Notes on an antibody Fv against a histidine biosynthesis protein

One aspartate gives this site its character. It sits on a target helix, carries a negative charge, and meets the antibody's heavy chain through both a charged side chain and the loop backbone. The target is a histidine biosynthesis protein from Rhodanobacteraceae, and the sequence shown may be only one domain of it. Every structure here is modelled, and every effect on binding is a prediction drawn from those models, not a measurement.

Target sequence: MSVDLRGLNARQLRDLISNAQKRQMELAEENVKQVRERCLKLISDEGLTFDQVFGQGRPKKPAANGDAGSNKKAVAPKYRNPANPLQTWAGRGKRPKWFSDALADGITEAQMYLG

Starting antibody, heavy and light variable domains: VH: QVQLQQSGTELMRPGASVKISCKAFGYNFTDHAINWMKQRPGQGLDWIGYIRPRFSSSTNNRKFKGKATLTVDRSSSTAYMELSSLTSEDSAVYYCARTNEEDYGLKYWGQGTLVTVSA VL: DIVLTQSPTYLAVSLGQRATISCRASESVDFKGNSYLHWYQQKPGQPPKLLIYRASNLASGIPARFSGSGSRTDFTLTINPVETDDVATYYCQQNVQVPYTFGSGTKLEIK

Structure prediction before any mutation:
Amino acid sequence: MSVDLRGLNARQLRDLISNAQKRQMELAEENVKQVRERCLKLISDEGLTFDQVFGQGRPKKPAANGDAGSNKKAVAPKYRNPANPLQTWAGRGKRPKWFSDALADGITEAQMYLG
Amino acid sequence: QVQLQQSGTELMRPGASVKISCKAFGYNFTDHAINWMKQRPGQGLDWIGYIRPRFSSSTNNRKFKGKATLTVDRSSSTAYMELSSLTSEDSAVYYCARTNEEDYGLKYWGQGTLVTVSA
Amino acid sequence: DIVLTQSPTYLAVSLGQRATISCRASESVDFKGNSYLHWYQQKPGQPPKLLIYRASNLASGIPARFSGSGSRTDFTLTINPVETDDVATYYCQQNVQVPYTFGSGTKLEIK
Repeated sequence: MSVDLRGLNARQLRDLISNAQKRQMELAEENVKQVRERCLKLISDEGLTFDQVFGQGRPKKPAANGDAGSNKKAVAPKYRNPANPLQTWAGRGKRPKWFSDALADGITEAQMYLG
Repeated sequence: QVQLQQSGTELMRPGASVKISCKAFGYNFTDHAINWMKQRPGQGLDWIGYIRPRFSSSTNNRKFKGKATLTVDRSSSTAYMELSSLTSEDSAVYYCARTNEEDYGLKYWGQGTLVTVSA
Repeated sequence: DIVLTQSPTYLAVSLGQRATISCRASESVDFKGNSYLHWYQQKPGQPPKLLIYRASNLASGIPARFSGSGSRTDFTLTINPVETDDVATYYCQQNVQVPYTFGSGTKLEIK
């Protein structure tokens, strides 16, 4: 065992557990990032686009039980971030930074369009 | 004063791999994608793909599946393309290029890198 | 994939006359009122040089005797008047969708 617990008091043990949990979350986040990068590279290496592989990324229409006067129903996404498939935009309101960044990179609006 | 400078001529044997560089000058390297094109003698241009340096993410033409790998080194403002398992069909001039903002045309081109694959 | 077909393959034009080069796309290259079709000039031993972006916009530093027109699937590059410096191969290119594609090229000569 690389960590000796016998010399720690109750407060020191709580701090160790908290720090270990925090580190575990950081490693999990980094692993998700690495897996995302590998997947995007795999898609690119196959000569495919993200949309060709994952083209059904639209959120589901809100359930009918969302009938409160707010009516903030989820609008079907019209665009997807080519660098992060989890980020979408309904095509209205303020442009996301990722959308403007893609345009600056020379990626056309048409290439981000979902349909 | 945007400039893309490519590495020099490569003389290669079949089955080898080669890595071509494209160093960027005069702009923030992470702000623009780098596109790669192939041109065989007397023929037109094929788009290989692009890489976005900010994300180290690439989109490749399916035609070059398993042939071309795009990478970047942000610290040196350099994009790379590696061609694997070279054959005579890979003999060509290879270009890197980027767009100008909002034009979407490829405004800035490297000078080209000749790759010749012979027995 | 969007195939870009250029015509003619070879074009001989008298000095001072008008040259017209056609590019036809197998599918529309338009999106929301923009045509993502671009024109390039290439001389031997040089990279392509952007002439016209988004169908009709003259690139910076390009003489006004170059112009572009068209939309959807049918596009035209016009050089008027043709000068000796215009001897080159001309390509159209689309990036409305991946993969980006180029036309097969038109070689312009002075007769």

Residues are numbered sequentially along each chain, not by an antibody scheme. The aspartate is the target's Asp105. In the starting model, heavy-chain Arg52 (CDR-H2) forms a salt bridge with it, and the backbone of heavy-chain His32 (CDR-H1) hydrogen-bonds to it. Nearby, heavy-chain Arg54 pairs with the target's Asp101, though the target's Lys97, of like charge, is close. Light-chain Lys32 (CDR-L1) pairs with the target's Glu109, while light-chain Phe31 rests against Glu109, Ala110 and Tyr113. This antibody is the first template; each round changes the current template, and only a predicted improvement replaces it.

The first round combines heavy-chain R54H with light-chain K32I. Affinity annotation (R54H with K32I): a large predicted decline from the template, which stays. Arg54 had its salt bridge to the target's Asp101, and Lys32 had one to Glu109 plus a hydrogen bond to Tyr79. The variant's modelled placement is too uncertain to read new contacts. Losing lysine's charge opposite Glu109 probably hurts, but the two substitutions are not separated.

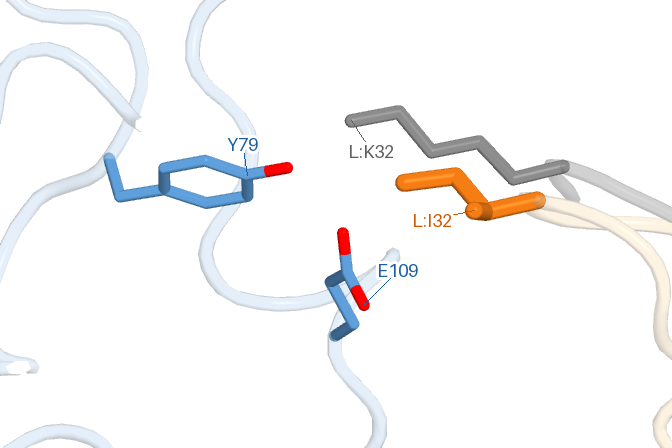
Light-chain K32I, laid onto the earlier design's pose, with the old side chain gray, the new one orange and the target's Tyr79 and Glu109 blue. Only one of the repeated predictions is pictured each time, with dashes for its possible hydrogen bonds; the text follows the consensus of the predictions, so the two can differ.

The second round makes three heavy-chain substitutions, D31A, R52L and R54Y. Together, compared with the template, they are predicted to reduce affinity for the target by a wide margin, so the template is kept. Asp31 made only slight contact with the target's Ala104 and Asp105. Arg52 and Arg54 held salt bridges to Asp105 and Asp101. Again the new pose is unreliable; the likely reason for the loss is that neither leucine nor tyrosine can replace an arginine's positive charge.

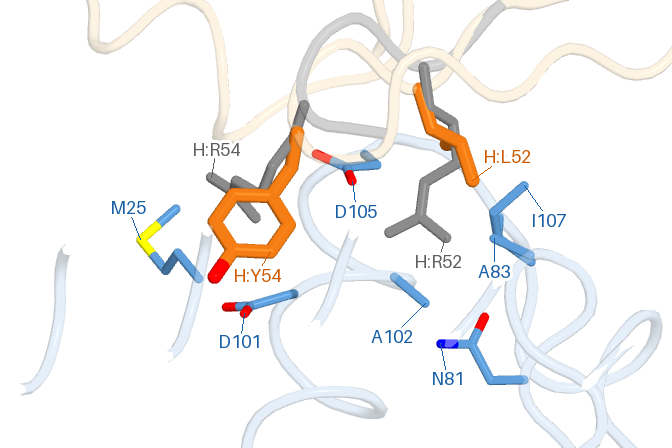
Heavy-chain R52L and R54Y, with the target's Met25, Asn81, Ala83, Asp101, Ala102, Asp105 and Ile107.

It is through heavy-chain F55I and light-chain F31L that the binder is modified next, and its predicted affinity for the target falls steeply. The template is unchanged. Phe55, in CDR-H2, rested on the target's Ala83, and Phe31 lay against Glu109, Ala110 and Tyr113. Both substitutions trade an aromatic ring for a smaller aliphatic group, but with no dependable pose for the variant, the contacts do not explain so large a drop.

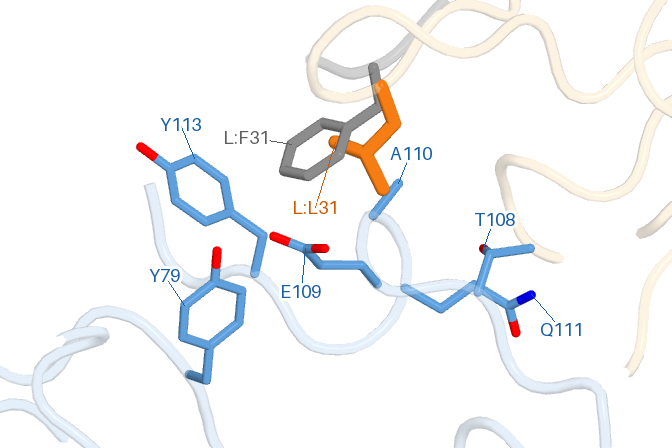
Light-chain F31L, laid onto the earlier design's pose, with the target's Tyr79, Thr108, Glu109, Ala110, Gln111 and Tyr113.

Round four pairs H32N with Y104F, both in the heavy chain. Scoring H32N with Y104F suggests better binding to the target, a plain predicted gain, and the pair is carried into the template. Asn32 keeps both of histidine's hydrogen bonds, from its side chain to the backbone of the target's Ala104 and from its own backbone to Asp105. In CDR-H3, Tyr104 touched Gly106 and Thr108; Phe104 also reaches Leu103 and Ile107. Heavy-chain Glu102 gains a salt bridge to the target's Arg95, while light-chain Lys32 loses its bridge to Glu109. A less polar ring probably suits this mostly nonpolar patch.

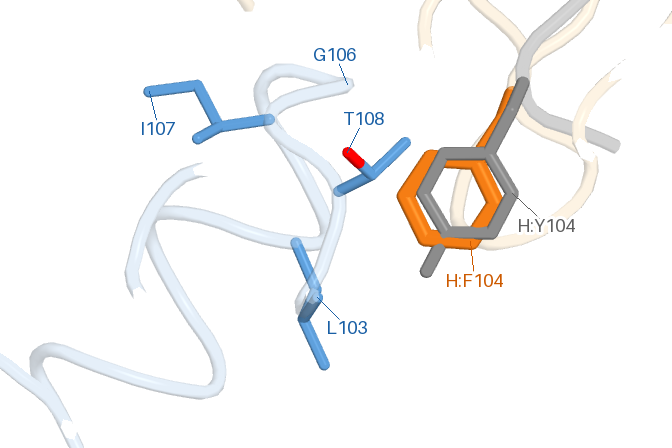
Heavy-chain Y104F, with the target's Leu103, Gly106, Ile107 and Thr108.

Swapped into the template, heavy-chain A33G with light-chain D30T is predicted to boost binding to the target, again plainly, and both substitutions are kept. Ala33, in CDR-H1, touched the target's Asp105 and hydrogen-bonded to it through its backbone; Gly33 retains only the bond. Light-chain residue 30 has no steady contact before or after. Asn32 loses its backbone bond to Asp105, and Phe104 its contact with Ile107. Contacts are lost here, not gained, so they do not explain the improvement.

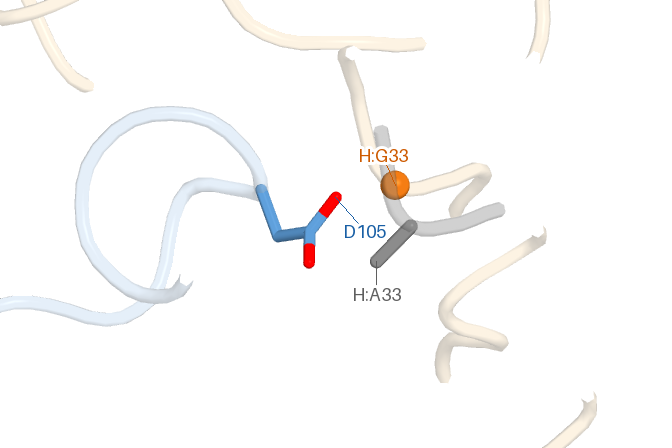
Heavy-chain A33G, with the target's Asp105.

Round six tests heavy-chain G33A with light-chain K32R and S35T. Variant G33A with K32R and S35T, scored against the target: a predicted loss in affinity, so the template stands. Ala33 regains its contact with the target's Asp105, and Asn32 its backbone bond there. Arg32 hydrogen-bonds to Tyr79, where Lys32 had only light contact with Tyr79, Glu109 and Tyr113. Residue 35 touches nothing steadily in either form. The visible contacts increase, so they leave the loss unexplained.

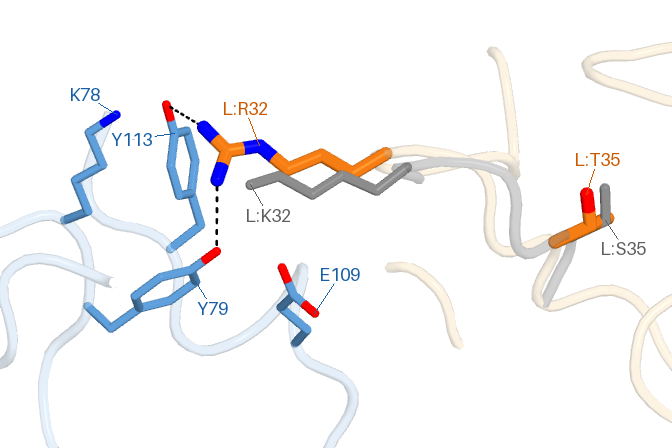
Light-chain K32R and S35T, the old binder laid onto the new pose, with the target's Lys78, Tyr79, Glu109 and Tyr113.

Affinity annotation (heavy-chain F104Y with light-chain Y36F): a large predicted decline from the template, which is retained. Tyr104 still meets the target's Leu103 and Thr108 but no longer Gly106. Phe36, in CDR-L1, keeps tyrosine's contact with Thr108, and light-chain Tyr100 gains a side-chain hydrogen bond to the backbone of Gly106. Returning a polar hydroxyl to position 104 may be part of the cost, though Y36F shares the result.

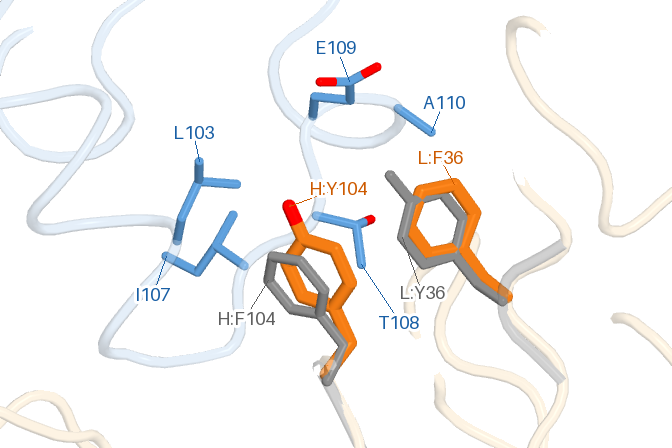
Heavy-chain F104Y and light-chain Y36F, the old binder laid onto the new pose, with the target's Leu103, Ile107, Thr108, Glu109 and Ala110.

The eighth round brings D31S, F55L and E101G, all in the heavy chain. Compared with the template, the trio is predicted to enhance affinity for the target, a plain gain, and it becomes part of the template. None of the three residues contacts the target strongly: residue 31 stays near Ala104 and Asp105, residue 101 near Leu103, and residue 55 shifts from the edge of Asp101 and Asp105 to Ala83. The clearer change is at Arg54, which now contacts the target's Asp101, forms a salt bridge with it and hydrogen-bonds to its backbone. Removing two negative charges from the heavy chain probably eases repulsion from this acidic surface.

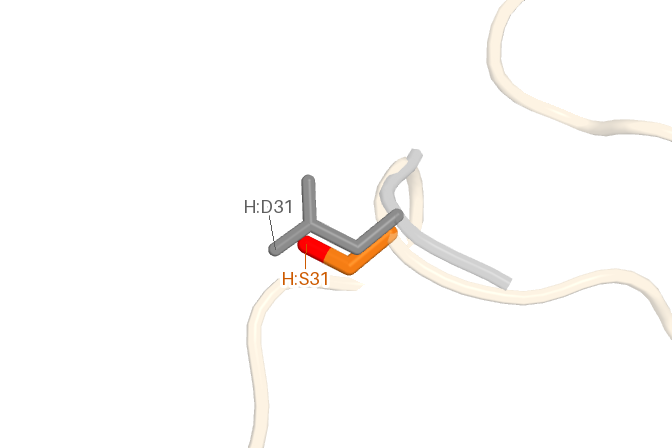
Heavy-chain D31S, the old binder laid onto the new pose, with no target residue close enough to be drawn.

It is through heavy-chain G33S and R52D that the binder is modified in round nine, and its predicted affinity for the target falls sharply; neither is adopted. Gly33 offered a backbone hydrogen bond to the target's Asp105. Arg52 formed a salt bridge with the same residue and lay against Ala102, Asp105 and Ile107. No trustworthy new pose emerges. An aspartate at 52 would set negative against negative, a likely contributor to the loss.

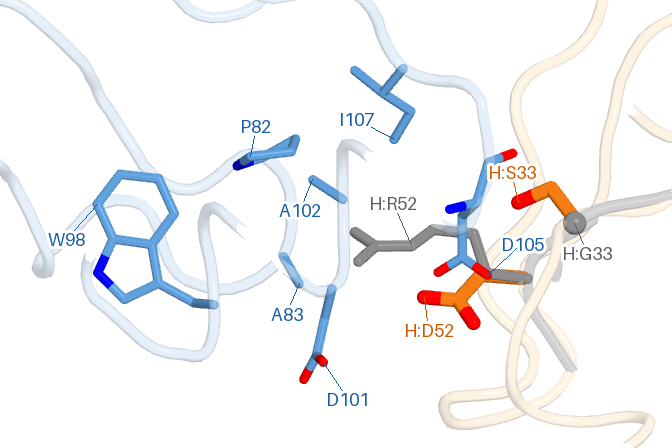
Heavy-chain R52D and G33S, laid onto the earlier design's pose, with the target's Pro82, Ala83, Trp98, Asp101, Ala102, Asp105 and Ile107.

Round ten joins heavy-chain Y50L to light-chain F31V. Scoring Y50L with F31V suggests essentially unchanged binding to the target, and the template is not replaced. Leu50, in CDR-H2, keeps tyrosine's contact with Ile107. Val31 keeps Ala110 and Tyr113 but gives up Glu109. Light-chain Lys32 gains a hydrogen bond to Tyr79, and Tyr36 a contact with Ala110. Smaller nonpolar side chains apparently serve well enough in this pairing.

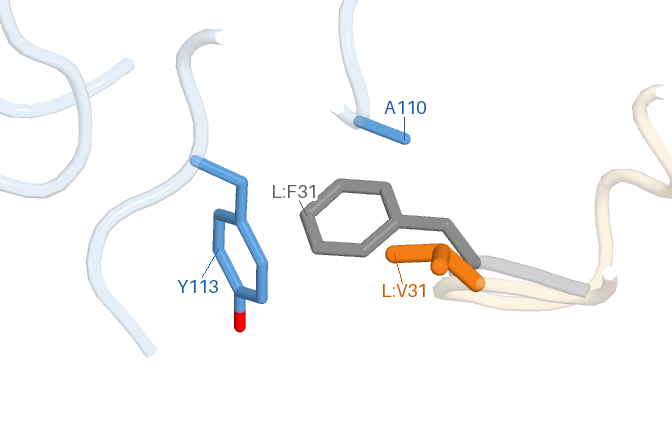
Light-chain F31V, the old binder laid onto the new pose, with the target's Ala110 and Tyr113.

Swapped into the template, heavy-chain R54Y with light-chain Y100G is predicted to impair binding to the target, and the template holds. Arg54 had salt bridges to Asp101 and Asp105; Tyr54 makes no steady contact. In CDR-L3, Tyr100 had a hydrogen bond and close contact with Gln111, both gone with glycine, although light-chain Val98 now touches that residue. The lost positive charge at 54 is a likely cause, with the lost tyrosine possibly adding to it.

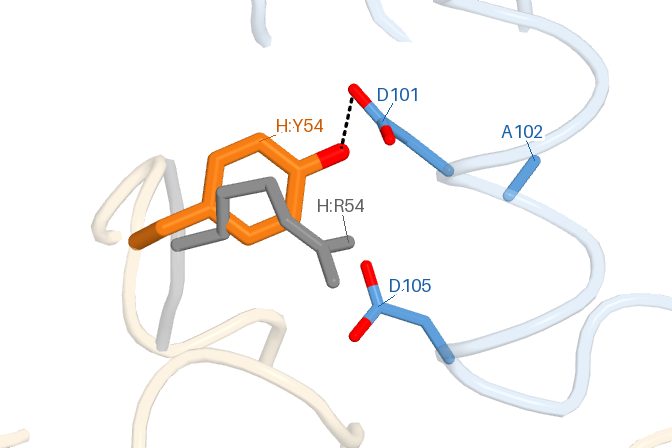
Heavy-chain R54Y, the old binder laid onto the new pose, with the target's Asp101, Ala102 and Asp105.

Variant G101D (heavy-chain) with N95R (light-chain), scored against the target: a large predicted loss in affinity, leaving the template as it was. Asp101, like Gly101, only grazes Leu103. Asn95, in CDR-L3, used its backbone to hydrogen-bond to Thr108 and Gln111; Arg95 instead reaches the backbone of Gly106 with its side chain. Heavy-chain Thr99 also loses its contact with Gly106. The missing backbone bonds probably matter, but G101D cannot be excluded.

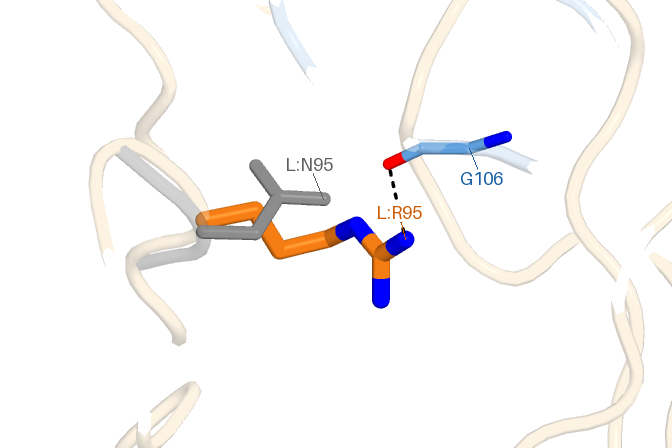
Light-chain N95R, the old binder laid onto the new pose, with the target's Gly106.

Affinity annotation (heavy-chain G33Y with S57P): a large predicted decline from the template, which remains in place. Tyr33 keeps the backbone bond to Asp105 and adds contact with Asp105 and Ile107. Yet Asn32 loses its hydrogen bond to the backbone of Ala104, and Arg52 its contacts with Ala102 and Asp105. Residue 57 has no steady contact in either form. Tyrosine's bulk probably disturbs its neighbours.

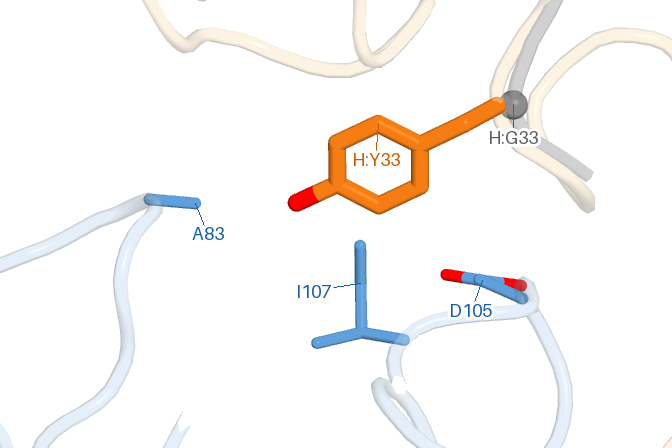
Heavy-chain G33Y, the old binder laid onto the new pose, with the target's Ala83, Asp105 and Ile107.

Round fourteen couples Y50I with R54Y in the heavy chain. Compared with the template, the pair is predicted to reduce affinity for the target, and it is set aside. Ile50 loses tyrosine's contact with Ile107 and only skims Asp105. Tyr54 again has no steady contact in place of arginine's salt bridges to Asp101 and Asp105. The missing charge is a plausible reason, though Y50I may contribute.

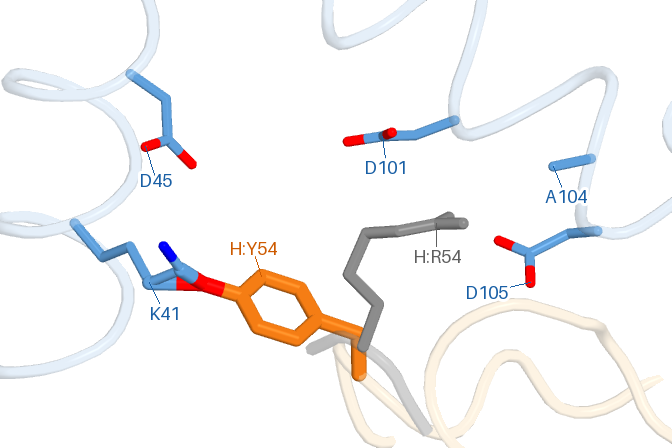
Heavy-chain R54Y, with the target's Lys41, Asp45, Asp101, Ala104 and Asp105.

It is through heavy-chain R52A and L55S that the binder is modified in round fifteen, and its predicted affinity for the target falls. The template carries on unaltered. Ala52 retains only a slight touch on Asp105, without arginine's salt bridge or its contacts with Ala102 and Ile107. Ser55, like Leu55, just brushes Ala83. The loss of charge and reach at 52 probably weighs most, but the substitutions come together.

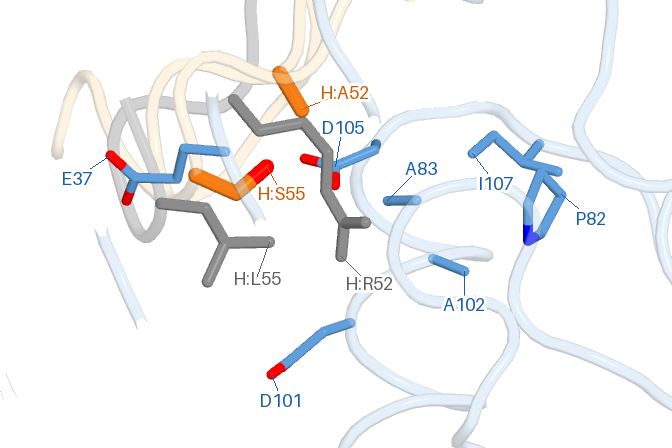
Heavy-chain R52A and L55S, with the target's Glu37, Pro82, Ala83, Asp101, Ala102, Asp105 and Ile107.

Round sixteen puts S31K and S58M into the heavy chain. Scoring S31K with S58M suggests nearly unchanged binding to the target, and the template stays. Lys31 makes the same faint contact with Ala104 and Asp105 as Ser31, and residue 58 has no steady contact either way. With so little touching the target, a small effect is unsurprising.

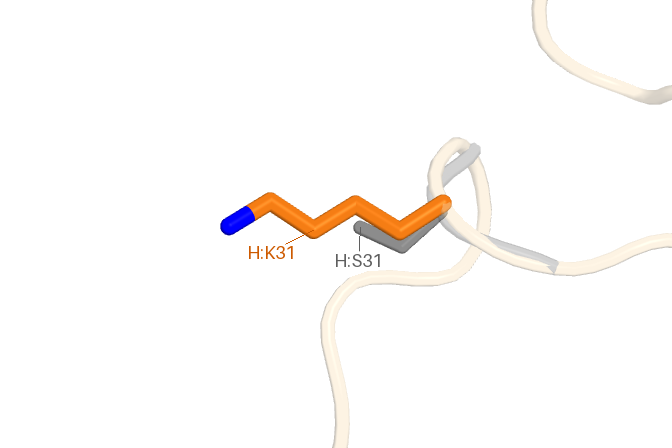
Heavy-chain S31K, with no target residue close enough to be drawn.

The best design overall is the template formed in round eight, predicted to bind far better than the starting antibody. It carries heavy-chain D31S, H32N, A33G, F55L, E101G and Y104F, and light-chain D30T.

Best design, heavy and light variable domains: VH: QVQLQQSGTELMRPGASVKISCKAFGYNFTSNGINWMKQRPGQGLDWIGYIRPRLSSSTNNRKFKGKATLTVDRSSSTAYMELSSLTSEDSAVYYCARTNGEDFGLKYWGQGTLVTVSA VL: DIVLTQSPTYLAVSLGQRATISCRASESVTFKGNSYLHWYQQKPGQPPKLLIYRASNLASGIPARFSGSGSRTDFTLTINPVETDDVATYYCQQNVQVPYTFGSGTKLEIK

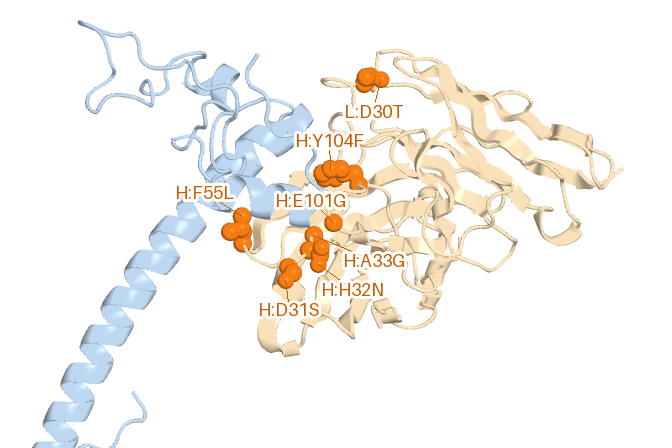
The whole final complex, target pale blue and binder pale orange, with the side chains that differ from the start as orange spheres.

What the predictions favor is a positively charged heavy chain facing the target's acidic helix. Arginine at heavy-chain 52 and 54 answers Asp105 and Asp101; every replacement tried at either position lowers predicted affinity, always alongside other substitutions. Heavy-chain 33 seems to want glycine: alanine, serine and tyrosine all appear in losing rounds. Heavy-chain 104 favors phenylalanine over tyrosine in both directions tested, against Leu103, Gly106 and Thr108, though never in isolation. Asparagine at heavy-chain 32 keeps a useful bond to the backbone of Ala104, and Glu102 matches Arg95. On the light chain, Asn95 and Tyr100 hold Thr108 and Gln111, and are best left alone. Position 31 there accepts valine in one neutral pairing, and heavy-chain 50 accepts leucine in the same one. The designs to avoid are those that remove the two arginines, put acid opposite the aspartates, or crowd heavy-chain 33.